The target is a toxin from Alphaproteobacteria.

Target sequence: MTKLLRFTPAARADLAGIWNYTARHWDTQQADRYLEEVHGVCLALATGEMVSRPVDLRPGTRKARSGSHMVYVREGADTLDVIRILHQRQDVERHL

Starting nanobody, numbered sequentially rather than by an antibody scheme: EVQLVESGGGLVQPGRSLTLSCAASGFTVSTNPMGWYRQAPGKQRELVAAIYSRKTSYADSVKGRFTISRDNAKNSIYLQMNSLRPEDTALYYCAAYGLKKDYDYWGQGTQVTVSS

A model of the two together, with the target as the first chain:
Amino acid sequence: MTKLLRFTPAARADLAGIWNYTARHWDTQQADRYLEEVHGVCLALATGEMVSRPVDLRPGTRKARSGSHMVYVREGADTLDVIRILHQRQDVERHL
Amino acid sequence: EVQLVESGGGLVQPGRSLTLSCAASGFTVSTNPMGWYRQAPGKQRELVAAIYSRKTSYADSVKGRFTISRDNAKNSIYLQMNSLRPEDTALYYCAAYGLKKDYDYWGQGTQVTVSS
């Protein structure tokens, strides 16, 4: 099942923050590559080549890992909405 | 300004092949995730193929028939469509996902019609 990939404003802010953090601590080339892989996970979810997993206690929300981050999505019939992209150690309940 | 221009659409018979092109300006195709979407009449736009980090991803309905590729020298991506079926009839869009920007970019689309 293929879907239209969309990002919420919060998810776009998450992406920008991840890029800025990575660029500051390593370099812009590594930041670009890391972000490209995050987008790649989102695209693979939208085509159906990657399977998401449920989020405990959050019906309708699913997740997939990219590097040190988790991509949180809602999968509709025709859309894949990326809600948040959070570091794997962040408190999901406070950020979702 | 980012601009994506699709070309190569047309009317073809079932079982034939067609190559779509998407020429990009205002950004570099080699450093941005890109994809092909399609929209059939009365349906939602759906992702059919994506290219990122030298990897590709395909919708199940086109896997083995469609191939996405990139030509960095021409700053373009392509969709090779083989063994076309009537259900592949749609308006095909090129899309780009900016790594540092808040917006996705879309072309105007090129029509593919597969009919006897």

All structures and effects on binding described here come from computational prediction, not from experiments.

The first candidate puts valine in place of Leu99, a residue in the binder's CDR3 loop that rests against Asp32, Leu35 and Glu36 on a target helix. The binder bearing this mutation is predicted to stick to the target less well than the starting design, which remains the running best. No reliable bound arrangement emerges, so the cause is uncertain, but the shorter, branched side chain may fit poorly in the loop as it stands.

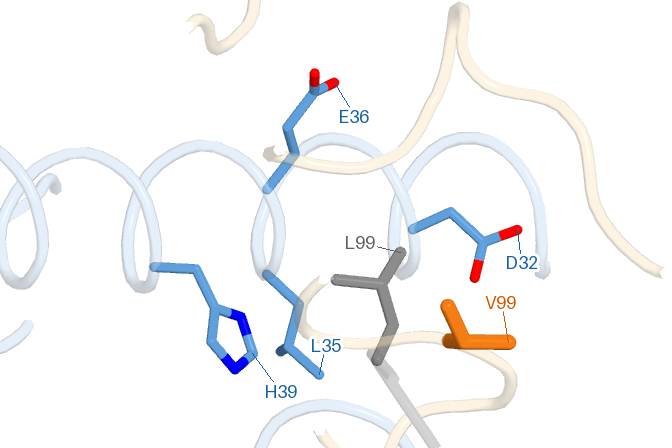
Valine in place of Leu99 near target Asp32, Leu35 and Glu36, with the old side chain gray, the new one orange and target residues blue. In every panel, a dashed line is a polar contact in that particular model; some don't hold up in repeat predictions, and the text doesn't count them.

In CDR2, glutamine is tried in place of Tyr52, whose ring lies against the target's Gly40 and Leu43. For this variant, the modelled interface binds far worse. The binder cannot be placed with confidence. A glycine leaves a shallow hollow on a helix, and a flat ring probably covers it better than a flexible polar side chain does.

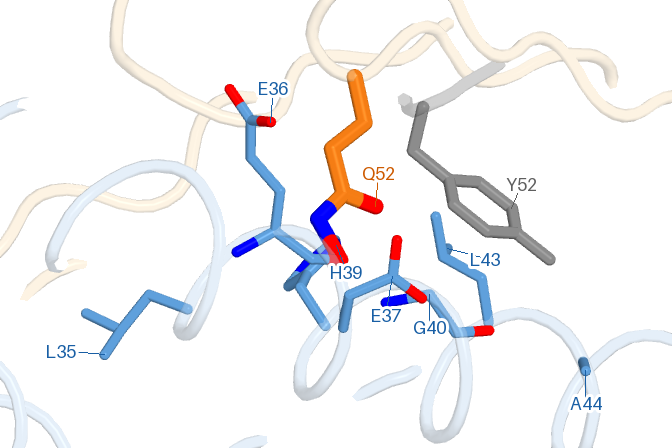
Glutamine in place of Tyr52, with the target helix around Gly40 and Leu43.

Lysine in place of Gly98 modifies a CDR3 position that only grazes the target's His39. Predicted affinity falls sharply. There is no trustworthy complex to inspect, but since the glycine hardly meets the target, a long, charged side chain here may act by disturbing the loop's shape.

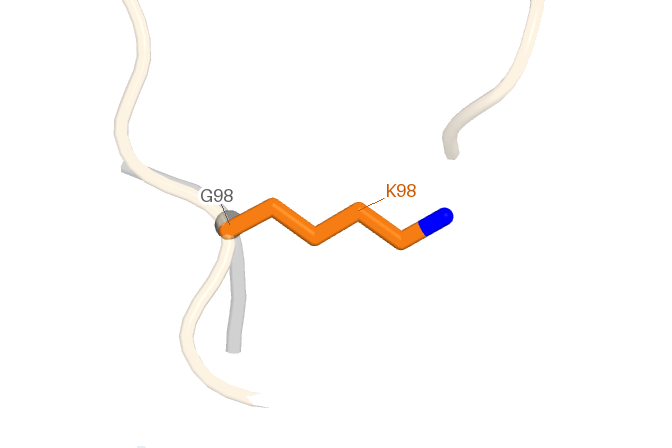
Lysine in place of Gly98, with no target residue near enough to be drawn.

Another candidate has histidine in place of Leu99, the binder residue lying against target Asp32, Leu35 and Glu36. The mutation appears to impair binding in the prediction. Its contacts cannot be read reliably, though a rigid polar ring may be a poor match for target Leu35 and the carbon stems of the neighboring acids.

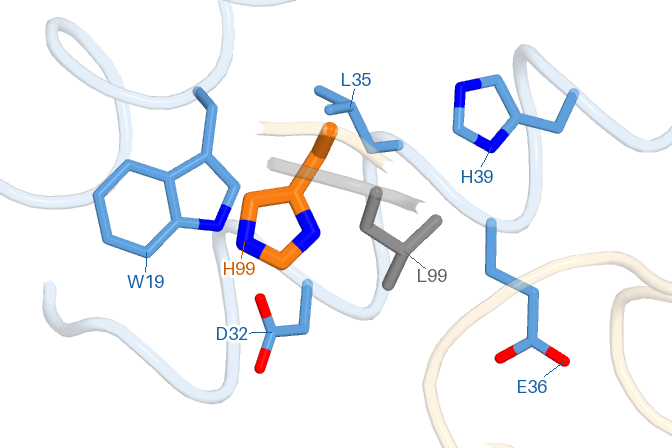
Histidine in place of Leu99, near target Trp19, Asp32, Leu35 and Glu36.

Phenylalanine in place of Tyr97 removes just the hydroxyl from a CDR3 ring nestled among the target's Leu5, His39 and Leu43. The model estimates that this diminishes binding. It finds no convincing way to seat the binder. The result suggests that the hydroxyl matters, although the tyrosine's packing contacts do not explain why.

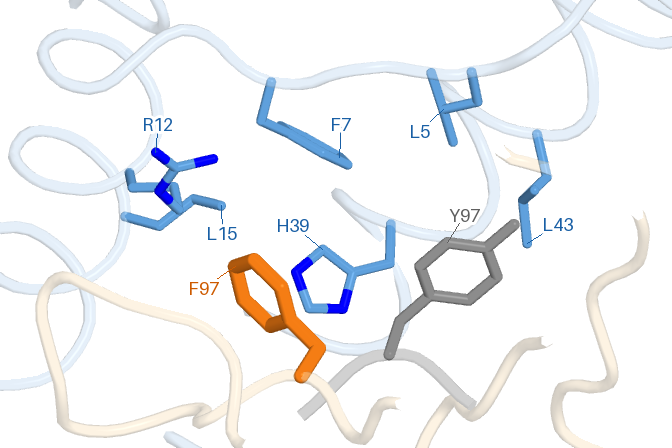
Phenylalanine in place of Tyr97, among target Leu5, Phe7, His39 and Leu43.

Further along CDR3, arginine goes in place of Lys100, which leans on the target's Trp19. Computed binding improves after this mutation, and the candidate becomes the running best. Arg100 keeps the contact with Trp19 and adds a salt bridge to target Asp32, while binder Ser53 loses its packing against target Glu36. Arginine's longer reach and flat, charged tip probably let it lie against the aromatic ring and meet the acid at the same time.

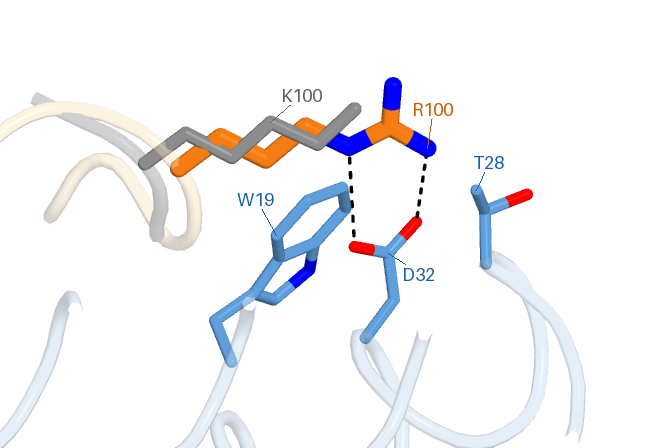
Arginine in place of Lys100, beside target Trp19, Thr28 and Asp32.

With Arg100 carried forward, isoleucine is tried in place of Ser57, a CDR2 residue that hydrogen-bonds to the target's Thr47 and Glu49. This binder is expected to hold the target more weakly than the running best. Ile57 touches target Leu43, Ala44, Thr47 and Glu49, but its side chain cannot form hydrogen bonds. The added packing apparently does not repay the loss of a partner for those polar groups.

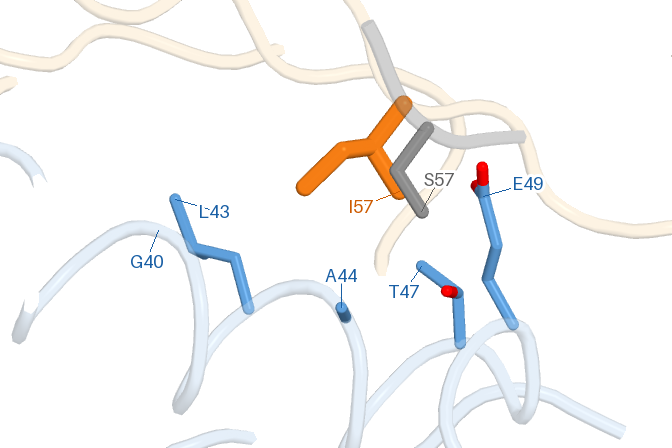
Isoleucine in place of Ser57, near target Leu43, Ala44, Thr47 and Glu49.

The next candidate combines valine in place of Tyr97 with tyrosine in place of Asp104, both in CDR3. Tyr97 sits against target Leu5, His39 and Leu43, whereas Asp104 only brushes target Arg12 in the running best. For this variant, the interface is predicted to bind far worse. No dependable complex is obtained. Valine may leave much of the ring's space empty, but the effects of the two mutations cannot be separated.

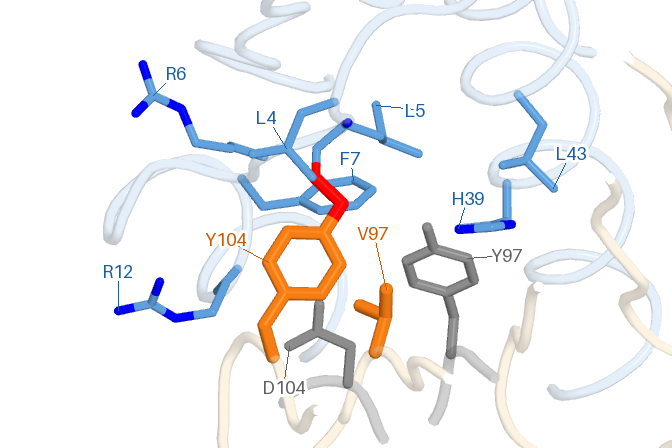
Valine in place of Tyr97 and tyrosine in place of Asp104, with target Leu5, Arg12, His39 and Leu43.

The binder is next modified with valine in place of Ser57, removing the hydroxyl that bonds to target Thr47 and Glu49. Its computed affinity falls. Val57 rests against target Ala44, Thr47 and Glu49. In the binder's framework, Leu47 gains a contact with target Thr2, while Glu46 loses its hydrogen bond to that residue. As with isoleucine, nonpolar contact seems a poor exchange for serine's hydrogen bonding.

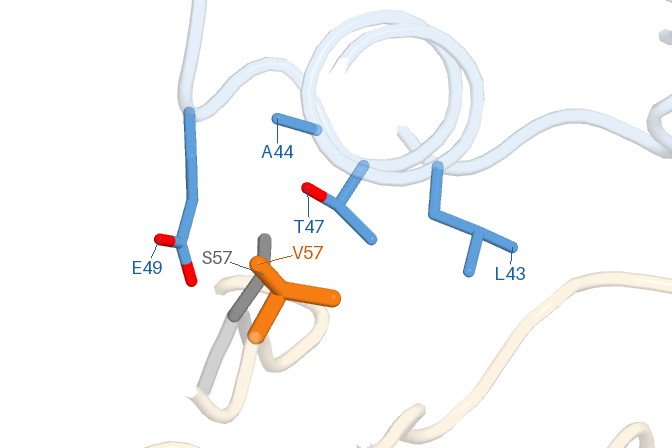
Valine in place of Ser57, near target Ala44, Thr47 and Glu49.

Arginine in place of Ser53 is paired with serine in place of Asp104. In CDR2, Ser53 hydrogen-bonds to target Glu37 and, through its backbone, to Glu36, while Asp104 has only marginal contact with target Arg12. Together the mutations appear to impair modelled binding severely. The binder's position becomes uncertain. Arginine would complement the glutamates in charge, but it may be too large for the site, and the change at 104 could also contribute.

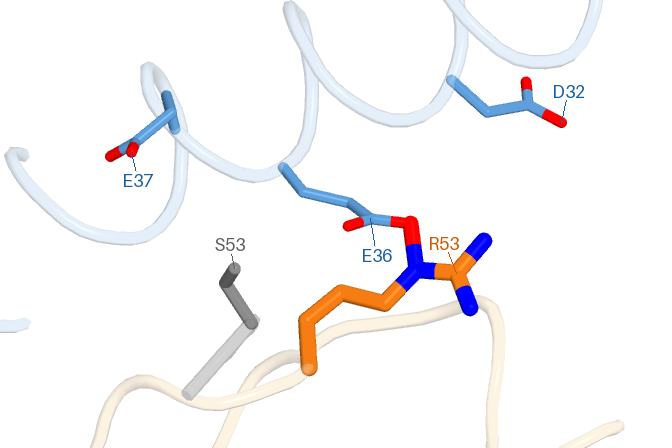
Arginine in place of Ser53, with target Asp32, Glu36 and Glu37.

Proline now goes in place of both Gly98 and Asp102 in CDR3. The glycine skims target His39, and the aspartate lies against target Arg12 and hydrogen-bonds to it through the backbone. The model estimates that the pair greatly boosts binding, and both prolines join Arg100 in the running best. Pro98 makes no lasting target contact, and Pro102 keeps the backbone bond. Elsewhere, binder Tyr97 gains contact with target Phe7 and binder Ser53 settles against target Glu36 again, though binder Leu47 loses a backbone bond to target Thr2. Proline restricts backbone motion, so the pair may hold the loop in a shape suited to the target. Neither mutation can be credited alone.

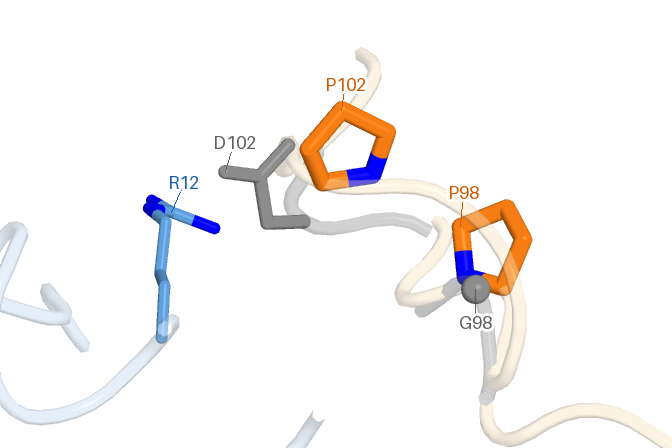
Prolines in place of Gly98 and Asp102, with target Arg12.

In CDR1, proline is tried in place of the binder's Asn32, which scarcely reaches target Glu36. Predicted binding deteriorates after the change. Pro32 has no persistent contact with the target, so the contacts explain little. Constraining this backbone might shift its neighbor Pro33, which does lie on the target helix.

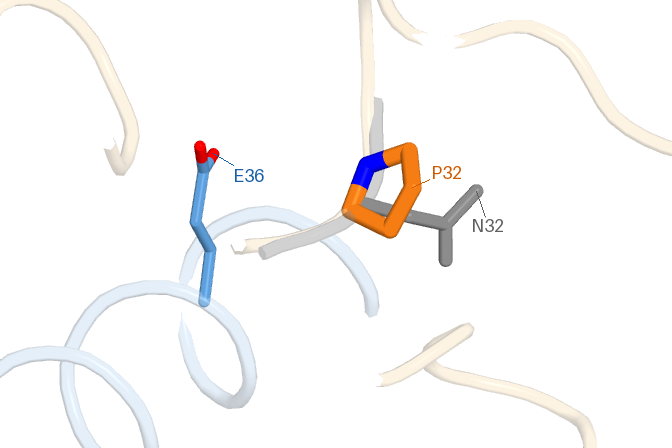
Proline in place of Asn32, near target Glu36.

Glutamate in place of Tyr97 replaces a ring that now contacts target Leu5, Phe7, His39 and Leu43. The binder bearing it is predicted to stick far less well than the running best. No credible docked structure results. Burying a negative charge in this largely nonpolar patch would probably be costly, on top of losing the ring's packing.

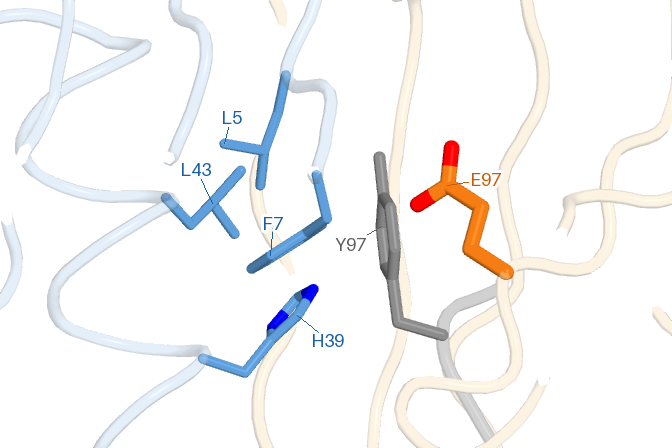
Glutamate in place of Tyr97, among target Leu5, Phe7, His39 and Leu43.

Valine in place of Leu99 is tried again, now in a loop containing Pro98, Arg100 and Pro102. Here the leucine touches target Asp32, Leu35, Glu36 and His39. For this variant, the computed interface binds better, and Val99 is carried into the running best. Valine keeps these contacts except the one with His39, so extra contacts do not account for the gain. The same mutation lowers predicted binding in the starting design, which suggests that the altered loop presents this position differently and now suits a compact side chain. A mutation's value can depend on its neighbors.

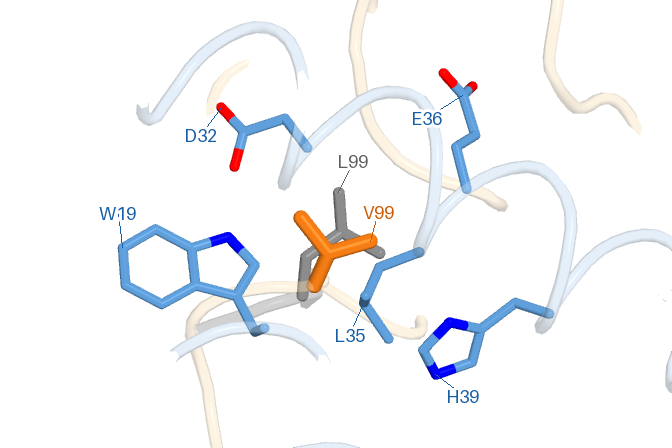
Valine in place of Leu99, with target Trp19, Asp32, Leu35, Glu36 and His39.

Another candidate has aspartate in place of Pro33 and serine in place of Arg100. Pro33 rests on target Glu36 and His39, while Arg100 lies against target Trp19 and pairs with Asp32. With these mutations, the binder's expected affinity drops steeply. The complex is too uncertain to show new contacts. Aspartate may be repelled by Glu36, and serine cannot supply arginine's reach or charge, so either or both could be responsible.

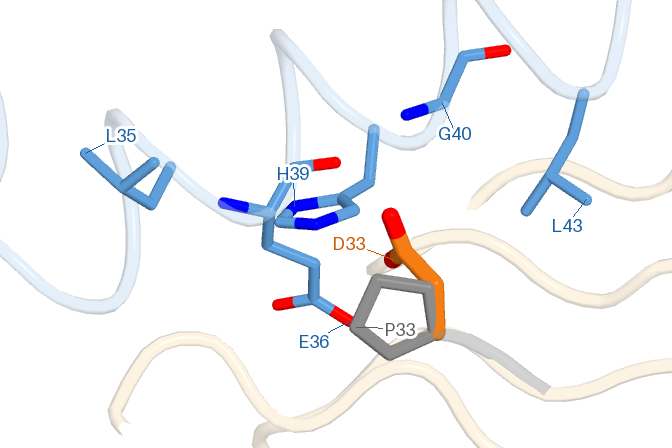
Aspartate in place of Pro33, with the variant laid onto the earlier design's pose near target Glu36 and His39.

Isoleucine in place of Tyr52 comes together with glutamine in place of Tyr97. In the running best, Tyr52 covers target Gly40, and Tyr97 meets target Leu5, Phe7, His39 and Leu43. The pair appears to impair predicted binding greatly. Ile52 touches target Glu36, His39 and Leu43, while Gln97 retains only Phe7. Binder Leu47, Val99 and Lys101 pick up contacts, but Pro33 loses its packing on target Glu36, and the framework's Tyr37 and Glu46 lose their hydrogen bonds to target Leu5 and Thr2. Such widespread changes suggest that the binder sits differently without the two rings.

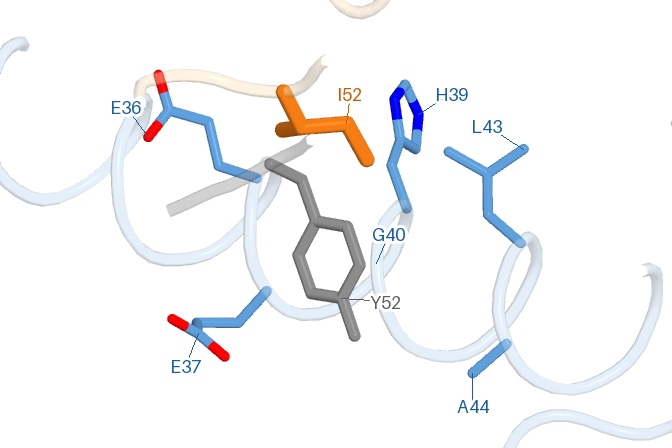
Isoleucine in place of Tyr52, near target Glu36, His39, Gly40 and Leu43.

Asparagine in place of Tyr52 changes only the ring over target Gly40. The model estimates that this strongly diminishes binding. Asn52 contacts target Glu36 instead. Binder Tyr37 loses its hydrogen bond to the backbone of target Leu5, and binder Leu47 loses both its backbone pairing with target Lys3 and its contact with Leu43. Taken with the glutamine result at this position, this suggests that the ring helps seat the whole binder, framework included.

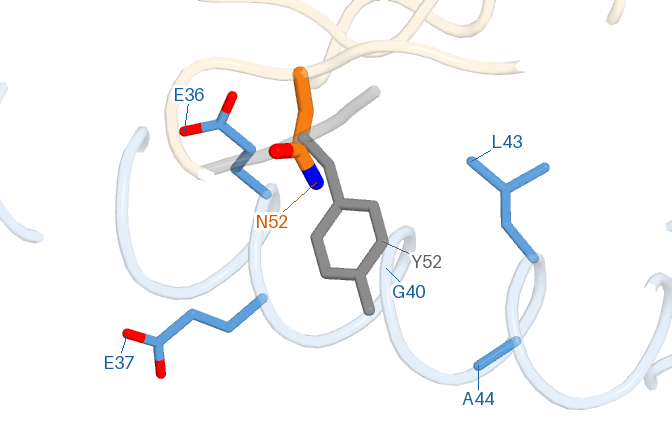
Asparagine in place of Tyr52, near target Glu36, Gly40 and Leu43.

The best design overall carries proline in place of Gly98, valine in place of Leu99, arginine in place of Lys100 and proline in place of Asp102. It is predicted to bind far better than the starting design, and its interface is modelled with confidence.

Its sequence is: EVQLVESGGGLVQPGRSLTLSCAASGFTVSTNPMGWYRQAPGKQRELVAAIYSRKTSYADSVKGRFTISRDNAKNSIYLQMNSLRPEDTALYYCAAYPVRKPYDYWGQGTQVTVSS

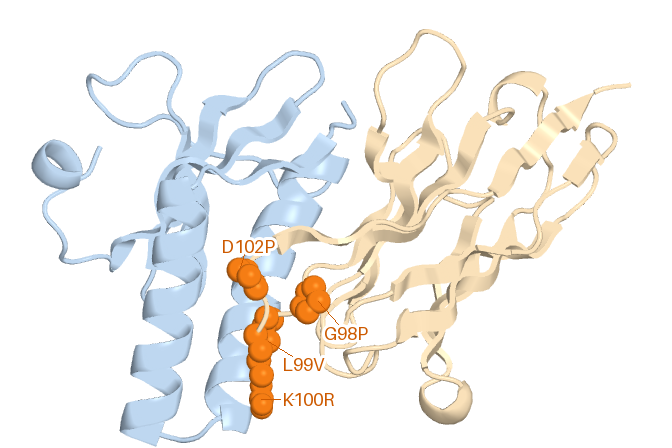
The whole final complex, with the target pale blue, the binder pale orange and the side chains that differ from the start as orange spheres.

Against this target, the predictions favor a binder with tyrosines at 52 and 97, the first covering target Gly40 and the second filling the patch formed by Leu5, Phe7, His39 and Leu43. They favor arginine at 100, where it can meet both Trp19 and Asp32 of the target, and prolines together at 98 and 102, with valine at 99 once the loop has these changes. At 57, a small hydrogen-bonding serine is preferred to a branched nonpolar residue. The best design also keeps Pro33 and Ser53 against the target's acidic helix, and the framework's Tyr37, Glu46 and Leu47 bonded to the target's N-terminal segment, although no candidate tests these positions singly.

The predictions disfavor smaller or nonaromatic replacements for either tyrosine, and even phenylalanine at 97. Lysine at 98, histidine at 99 and proline at 32 also fare poorly where they are tried. Overall, they favor preserving the aromatic and hydrogen-bonding contacts while tuning the shape and charge pairing of CDR3.